The surface this nanobody covers on antibiotic biosynthesis monooxygenase from Cytophagales spans a β-strand and the helices beside it, with a mix of nonpolar, polar and charged side chains.

Target sequence: MSLLLIANITAKPGCGPDLKPALLELVEAVRTEPACLLYELYESTESPDRFIMHERWPDQAGLDAHNQMPHMAAFQQKAGSLLDDVTLTKVEQ

Starting binder: QVQLVESGGGMVQPGGSLRLSCAASGFTFGGYFMHWVRRAPGKGPEWVSTIDLDGGDTYYADSVKGRFTISRDNAKNTLYLQMNSLKPEDTALYYCAKQIGLFSRNVGDFKYWGQGTQVTVSS

Predicted structure:
Amino acid sequence: MSLLLIANITAKPGCGPDLKPALLELVEAVRTEPACLLYELYESTESPDRFIMHERWPDQAGLDAHNQMPHMAAFQQKAGSLLDDVTLTKVEQ
Amino acid sequence: QVQLVESGGGMVQPGGSLRLSCAASGFTFGGYFMHWVRRAPGKGPEWVSTIDLDGGDTYYADSVKGRFTISRDNAKNTLYLQMNSLKPEDTALYYCAKQIGLFSRNVGDFKYWGQGTQVTVSS
């Protein structure tokens, strides 16, 4: 059974163009994780400030390892001030 | 409107136990990591514990690991902190917090806080 994760990412107004390069760098780092099955960034055609990260992890242990990776903390330190909100949905499959 | 209301604090002797609760409203509670943070007298805020969306992962500061247990009941929109083997250094105002952004243990990334509940551990 794998875990599907959807992150609804909202940048502060007008900050999406600055946030996108940081999210793309994060994608590259996350895809190096042994547990990462899928990590793919989508941007809204309706707003430059809205994104979705579509993720798949093999189990809760893989997701736990991901949450603790140094590149996750580095992203938050570098780009966290550009964020308005991130809402997560987790579904077992 | 986001509201977080902490309760369950009080005065206990060293070695005692308390269970804190945080009632959440105004947002989809199960969509967020939730945190406990404490502020000791004369000190800045200190991260205590974090729990993921469904309780699958829990994280603790080294100073409380093995003594404190974070949990949540998403059906009741409630966050909990079970505190065992309390020490005088656990004396603080305890807050629950909702973060903005990706997973973080940095208190500066938490946007919404409750009013806090006082925990006092003394002989």

All structures and outcomes here are computed rather than measured, so real binding may differ. Residues are numbered sequentially along each chain, not by an antibody scheme. Each trial makes substitutions in the best binder so far, called the template.

## Trial 1

Binder Leu53 rests on target Leu88. Binder Asp57 hydrogen-bonds to target Gln60 near the like-charged Asp64, and binder Gly101 grazes the surface. Is predicted binding better after L53S/D57K/G101F, or not?

It is predicted to be worse, and the template stays. The variant cannot be placed reliably on the target, so contacts cannot show which substitution is responsible.

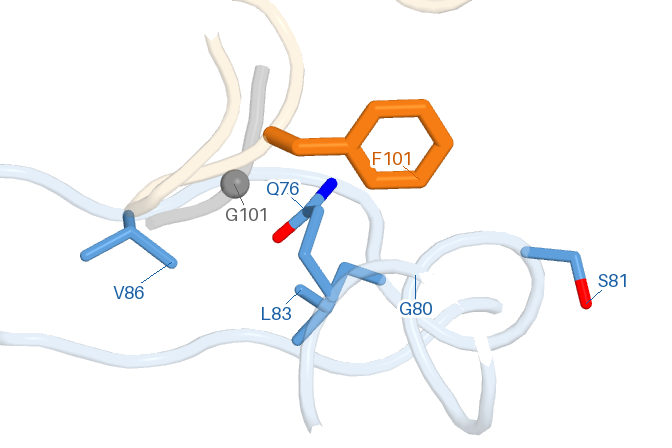
G101F is overlaid on the template's pose near target Gln76, Leu83 and Val86, with the old side chain gray, the new one orange and target residues blue. In every panel, a dashed line is a polar contact in that particular model; the text goes by what most predictions agree on, which may be fewer bonds.

## Trial 2

Binder Leu102, in CDR3, lies against target Met72 and Phe75 and makes a backbone hydrogen bond with target Gln76. Could L102S weaken the interaction?

Yes, it is predicted to. No dependable pose emerges, perhaps because serine is too small and polar to cover this nonpolar patch.

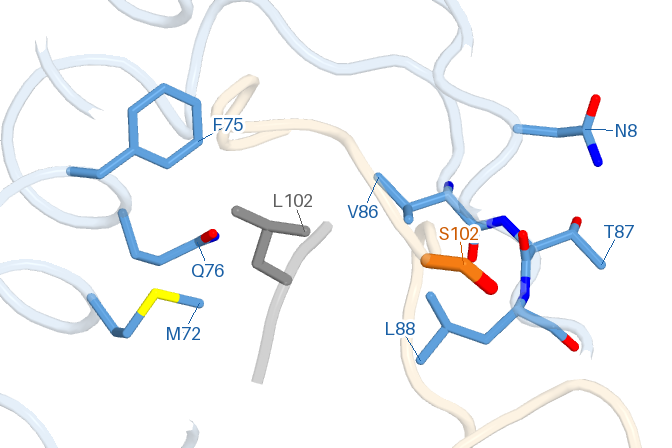
L102S is overlaid on the template's pose near target Met72, Phe75 and Gln76.

## Trial 3

Binder Tyr32, in CDR1, touches and hydrogen-bonds to target Asp85 and Thr87. How does Y32H compare with the template?

It is predicted to outperform the template, and replaces it. Histidine leaves target Asp85, keeps Thr87 and bonds to the Val86 backbone, while binder Thr28 gains contact with target Thr87. The smaller ring probably fits the strand more closely.

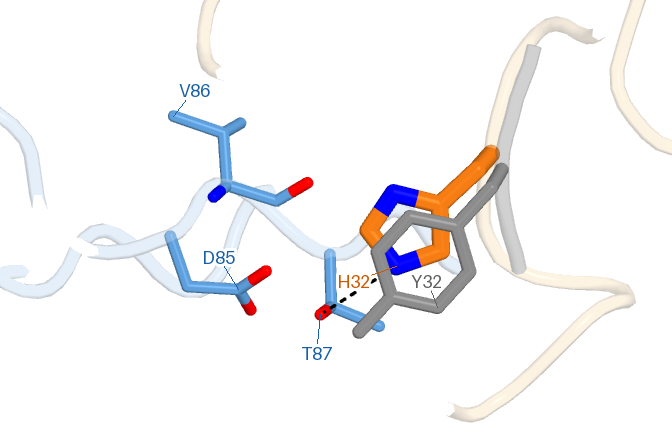
Y32H is shown beside target Asp85, Val86 and Thr87.

## Trial 4

In the binder's CDR2, Asp57 contacts target Gln60 and Asp64, while Tyr59 bonds to target Asp64 and leans on Gln68. Would you expect D57S/Y59R to help engagement?

Yes, the prediction is that it helps, and both substitutions carry forward. Binder Ser57 hydrogen-bonds to target Asp64, while binder Arg59 only brushes target Gln68. Relief of repulsion between two aspartates is a plausible reason, though neither substitution is tested alone.

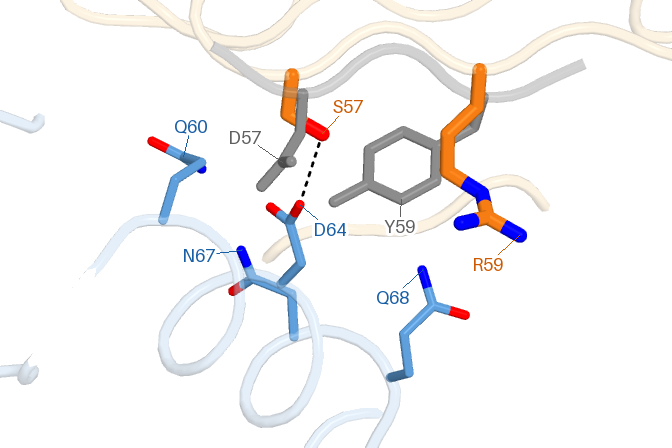
D57S/Y59R is shown with target Gln60, Asp64, Asn67 and Gln68.

## Trial 5

Binder Leu102 still sits on target Met72 and Phe75. Would the L102F variant bind more weakly than the template, or more strongly?

More strongly, by prediction, and it becomes the template. Phenylalanine keeps those contacts and adds target Ile9 and Val86. Its ring likely fills the hydrophobic pocket between helix and strands more completely.

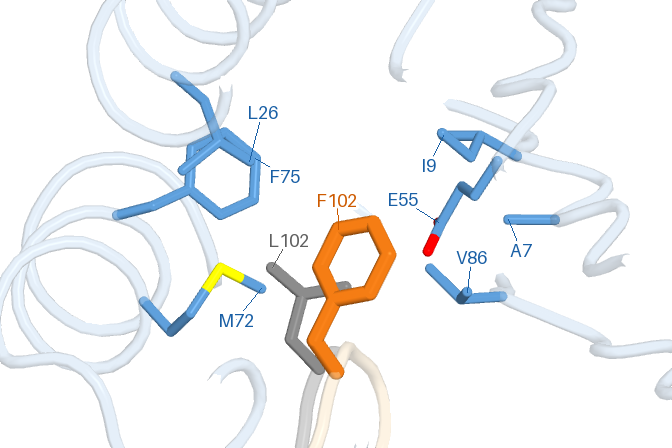
L102F is shown among target Ile9, Met72, Phe75 and Val86.

## Trial 6

Binder Leu53, in CDR2, touches target Leu88. Is binding expected to be better after L53Y, or not?

It is expected to be far worse. Tyrosine reaches target Leu5 and Lys90 as well as Leu88, but binder Asp52 now lies near target Asp64. The bulky ring may shift the loop into charge repulsion that outweighs the added contact.

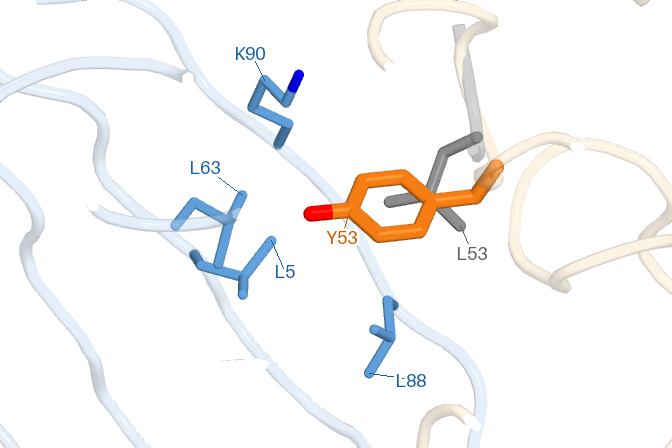
L53Y is shown with target Leu5, Leu88 and Lys90.

## Trial 7

Binder His32 bonds to target Thr87 and the Val86 backbone. Could H32Y weaken the interaction?

Yes, the predicted weakening is large. Tyrosine trades the backbone bond for one to target Asp85, and binder Thr28 and Ile100 lose their contacts with target Thr87 and Leu83, respectively. The longer side chain may hold the binder off the strand.

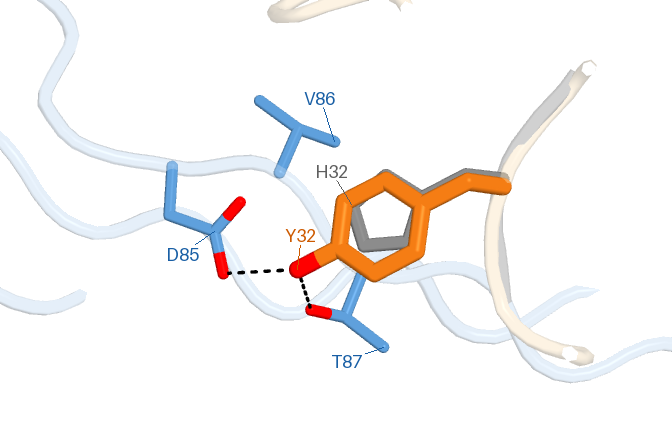
H32Y is shown beside target Asp85, Val86 and Thr87.

## Trial 8

Binder Gly31, in CDR1, pairs backbone to backbone with target Leu88, and binder Asp109, in CDR3, skims target Gln76. How does G31V/D109W compare with the template?

It is computed to underperform. Valine keeps the pairing and touches target Thr87, and tryptophan covers target Gln76 and Gly80. However, target Thr87 loses its contact with binder Thr28 and its bond to binder His32. Crowding by valine is possible, but either substitution could be responsible.

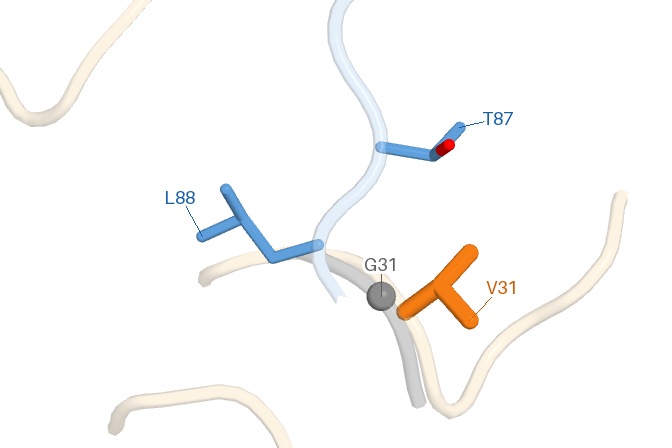
G31V is shown beside target Thr87 and Leu88.

## Trial 9

In CDR3, binder Ile100 rests on target Leu83 and makes a backbone bond with Gln76. Binder Gly101 hardly meets target Gln76, Leu83 and Val86. Would you expect I100V/G101F to help engagement?

No, it is predicted to hinder it. Valine contacts target Leu83 and Asp85 and pairs with the Val86 backbone. The new ring covers target Met72, Phe75, Gln76 and Leu83, but binder Phe102 loses target Ile9 and Phe75, and binder His32 loses its bond to target Thr87. The adjacent rings may compete for one pocket, though valine's share is unknown.

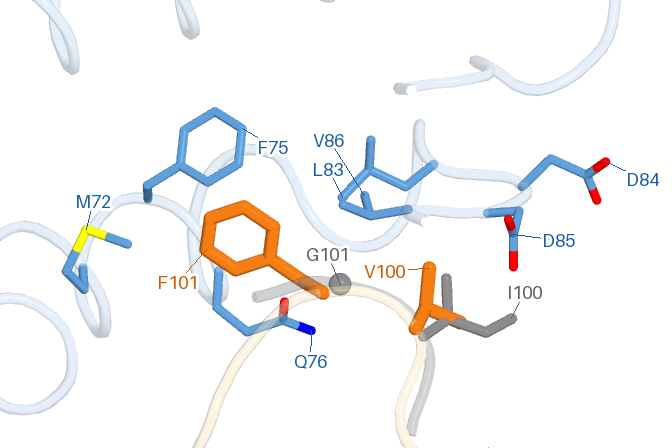
I100V/G101F is shown with target Met72, Phe75, Gln76, Leu83 and Val86.

## Trial 10

Binder Asp54, in CDR2, forms a salt bridge with target Lys90. Binder Arg59 now bonds to target Gln68, and binder Gly101 makes little contact. Would D54S/R59L/G101P bind more weakly than the template, or more strongly?

Far more weakly, the prediction says, and with no reliable pose. Losing the salt bridge, losing the hydrogen bond or constraining CDR3 with proline could each contribute.

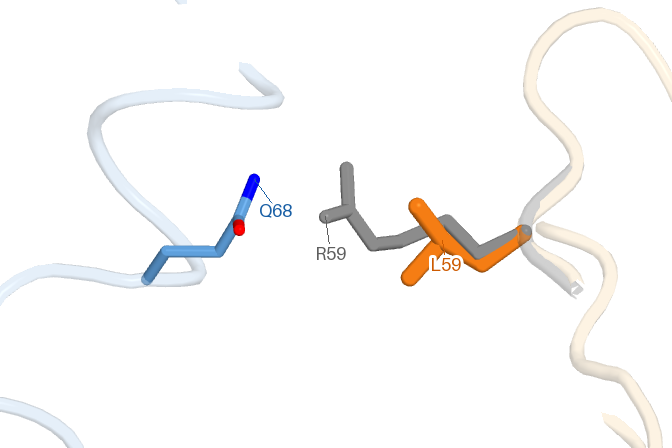
R59L is overlaid on the template's pose beside target Gln68.

## Trial 11

Binder Arg59 bonds to target Gln68, which binder Arg105 in CDR3 only grazes. Binder Gln99, also in CDR3, has no consistent partner. Is predicted binding better after R59Y/Q99L/R105K, or not?

Better in the prediction, yes, and all three enter the template. Tyrosine bonds to target Asp64 and Asn67 and rests on Gln68, leucine meets target Gln76, and lysine stays peripheral. Binder Ser57, Ile100 and Asp109 also gain contacts, while binder Phe102 loses its backbone bond to target Gln76. A closer fit to the helices may explain the gain, but no single substitution can be credited.

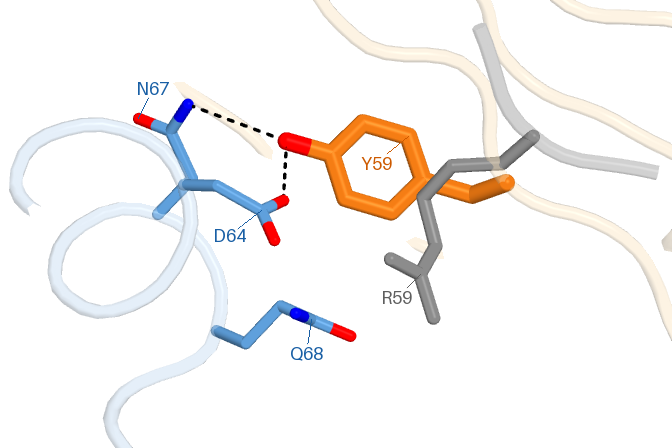
R59Y is shown with target Asp64, Asn67 and Gln68.

## Trial 12

Binder Phe102 nestles among target Ala7, Ile9, Met72, Phe75 and Val86. Could F102L weaken the interaction?

Yes, weaker binding is expected. Leucine exchanges those contacts for target Leu88, again suggesting that the pocket suits the larger aromatic side chain.

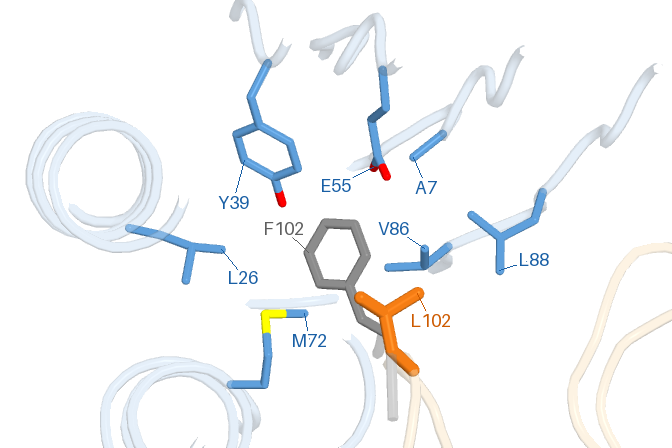
F102L is shown with target Ala7, Met72, Val86 and Leu88.

## Trial 13

Binder Gly30, in CDR1, scarcely reaches target Leu88. How does G30T compare with the template?

It is predicted to roughly match the template, which stays. Threonine makes the same faint contact, probably because this position lies at the rim of the interface.

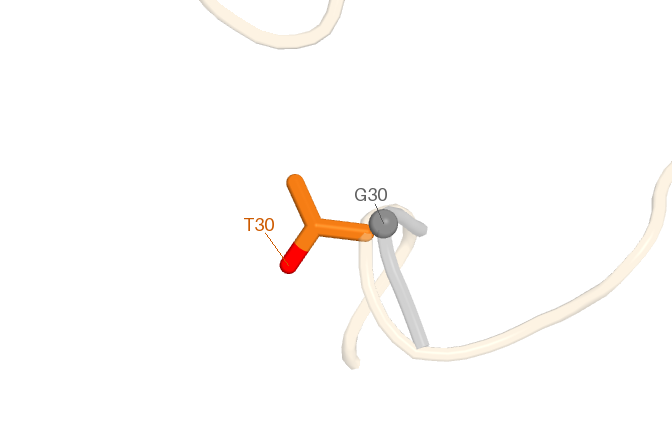
G30T is shown with no target residue near enough to draw.

## Trial 14

Binder Leu99 and Asp109 both lean on target Gln76. Would you expect L99K/D109S to help engagement?

No, it is expected to hinder it greatly. Lysine finds no lasting contact and serine only brushes target Gln76, although binder Phe102 regains its backbone bond there. Lost packing may be the cause, with neither substitution isolated.

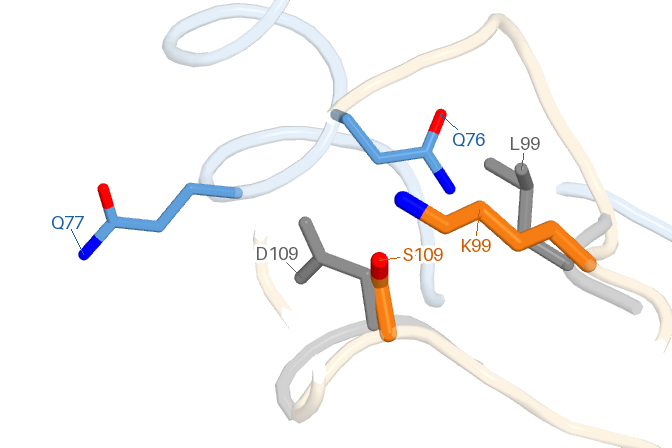
L99K/D109S is shown with target Gln76 and Gln77.

## Trial 15

Binder Leu99 rests against target Gln76. Would the L99I variant bind more weakly than the template, or more strongly?

Probably neither: predicted binding is roughly equal, so leucine stays. Isoleucine keeps the contact, and binder Phe102 recovers its backbone bond to target Gln76. Either branched nonpolar side chain seems adequate.

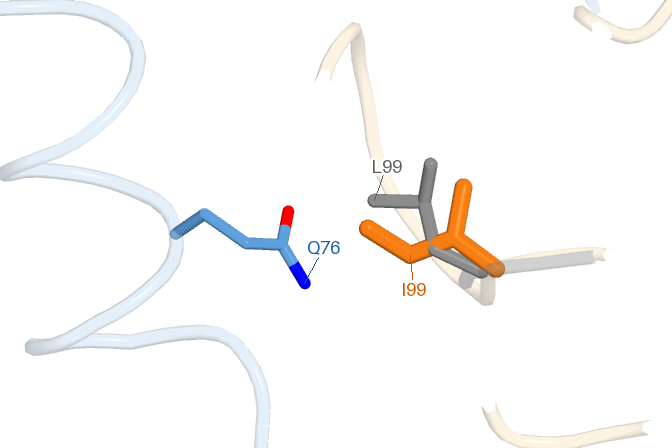
L99I is shown beside target Gln76.

## Trial 16

Binder His32 still bonds to target Thr87 and the Val86 backbone. Is predicted binding better after H32Y in this template, or not?

It is predicted to be worse. Tyrosine bonds to target Asp85 and Thr87, and binder Leu53 gains target Thr89, but the backbone bond and binder Thr28's contact disappear. Histidine's advantage across different templates suggests that its fit to the strand matters.

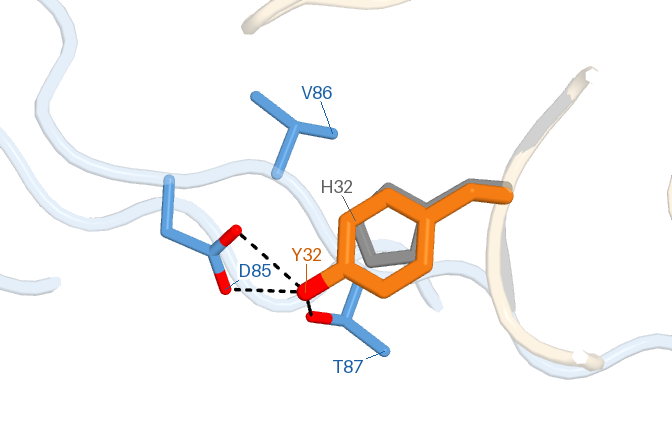
H32Y is shown with target Asp85, Val86 and Thr87.

## What the predictions favor

The best design comes from trial 11. It carries Y32H/D57S/Q99L/L102F/R105K and is predicted to bind far better than the start, with a confidently modelled interface.

Final binder: QVQLVESGGGMVQPGGSLRLSCAASGFTFGGHFMHWVRRAPGKGPEWVSTIDLDGGSTYYADSVKGRFTISRDNAKNTLYLQMNSLKPEDTALYYCAKLIGFFSKNVGDFKYWGQGTQVTVSS

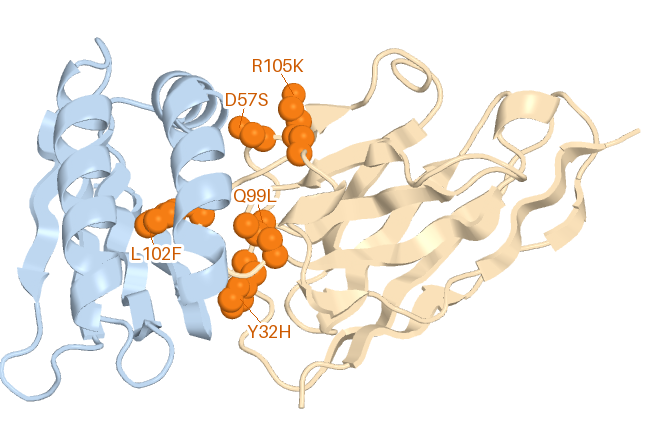
The final complex shows the target in pale blue, the binder in pale orange and side chains that differ from the start as orange spheres.

The clearest predicted preferences are for an aromatic ring at binder position 102, filling the target's hydrophobic pocket, and histidine at binder position 32, bonding to the strand. Beside the histidine, binder Gly31 pairs with the backbone of target Leu88, and binder position 53 favors leucine over tyrosine.

Less certainly, since the evidence comes from combined substitutions, the predictions favor an acid at binder position 54 facing target Lys90, a small neutral polar residue at binder 57 and tyrosine at binder 59 near target Asp64. They also favor packing on target Gln76 from binder Asp109 and from leucine or isoleucine at binder 99.

They disfavor smaller side chains at binder 102 and, tentatively, negative charge near target Asp64 or replacing binder Gly31 or Gly101. Added bulk tends to fare poorly when its new contacts disturb those of its neighbors.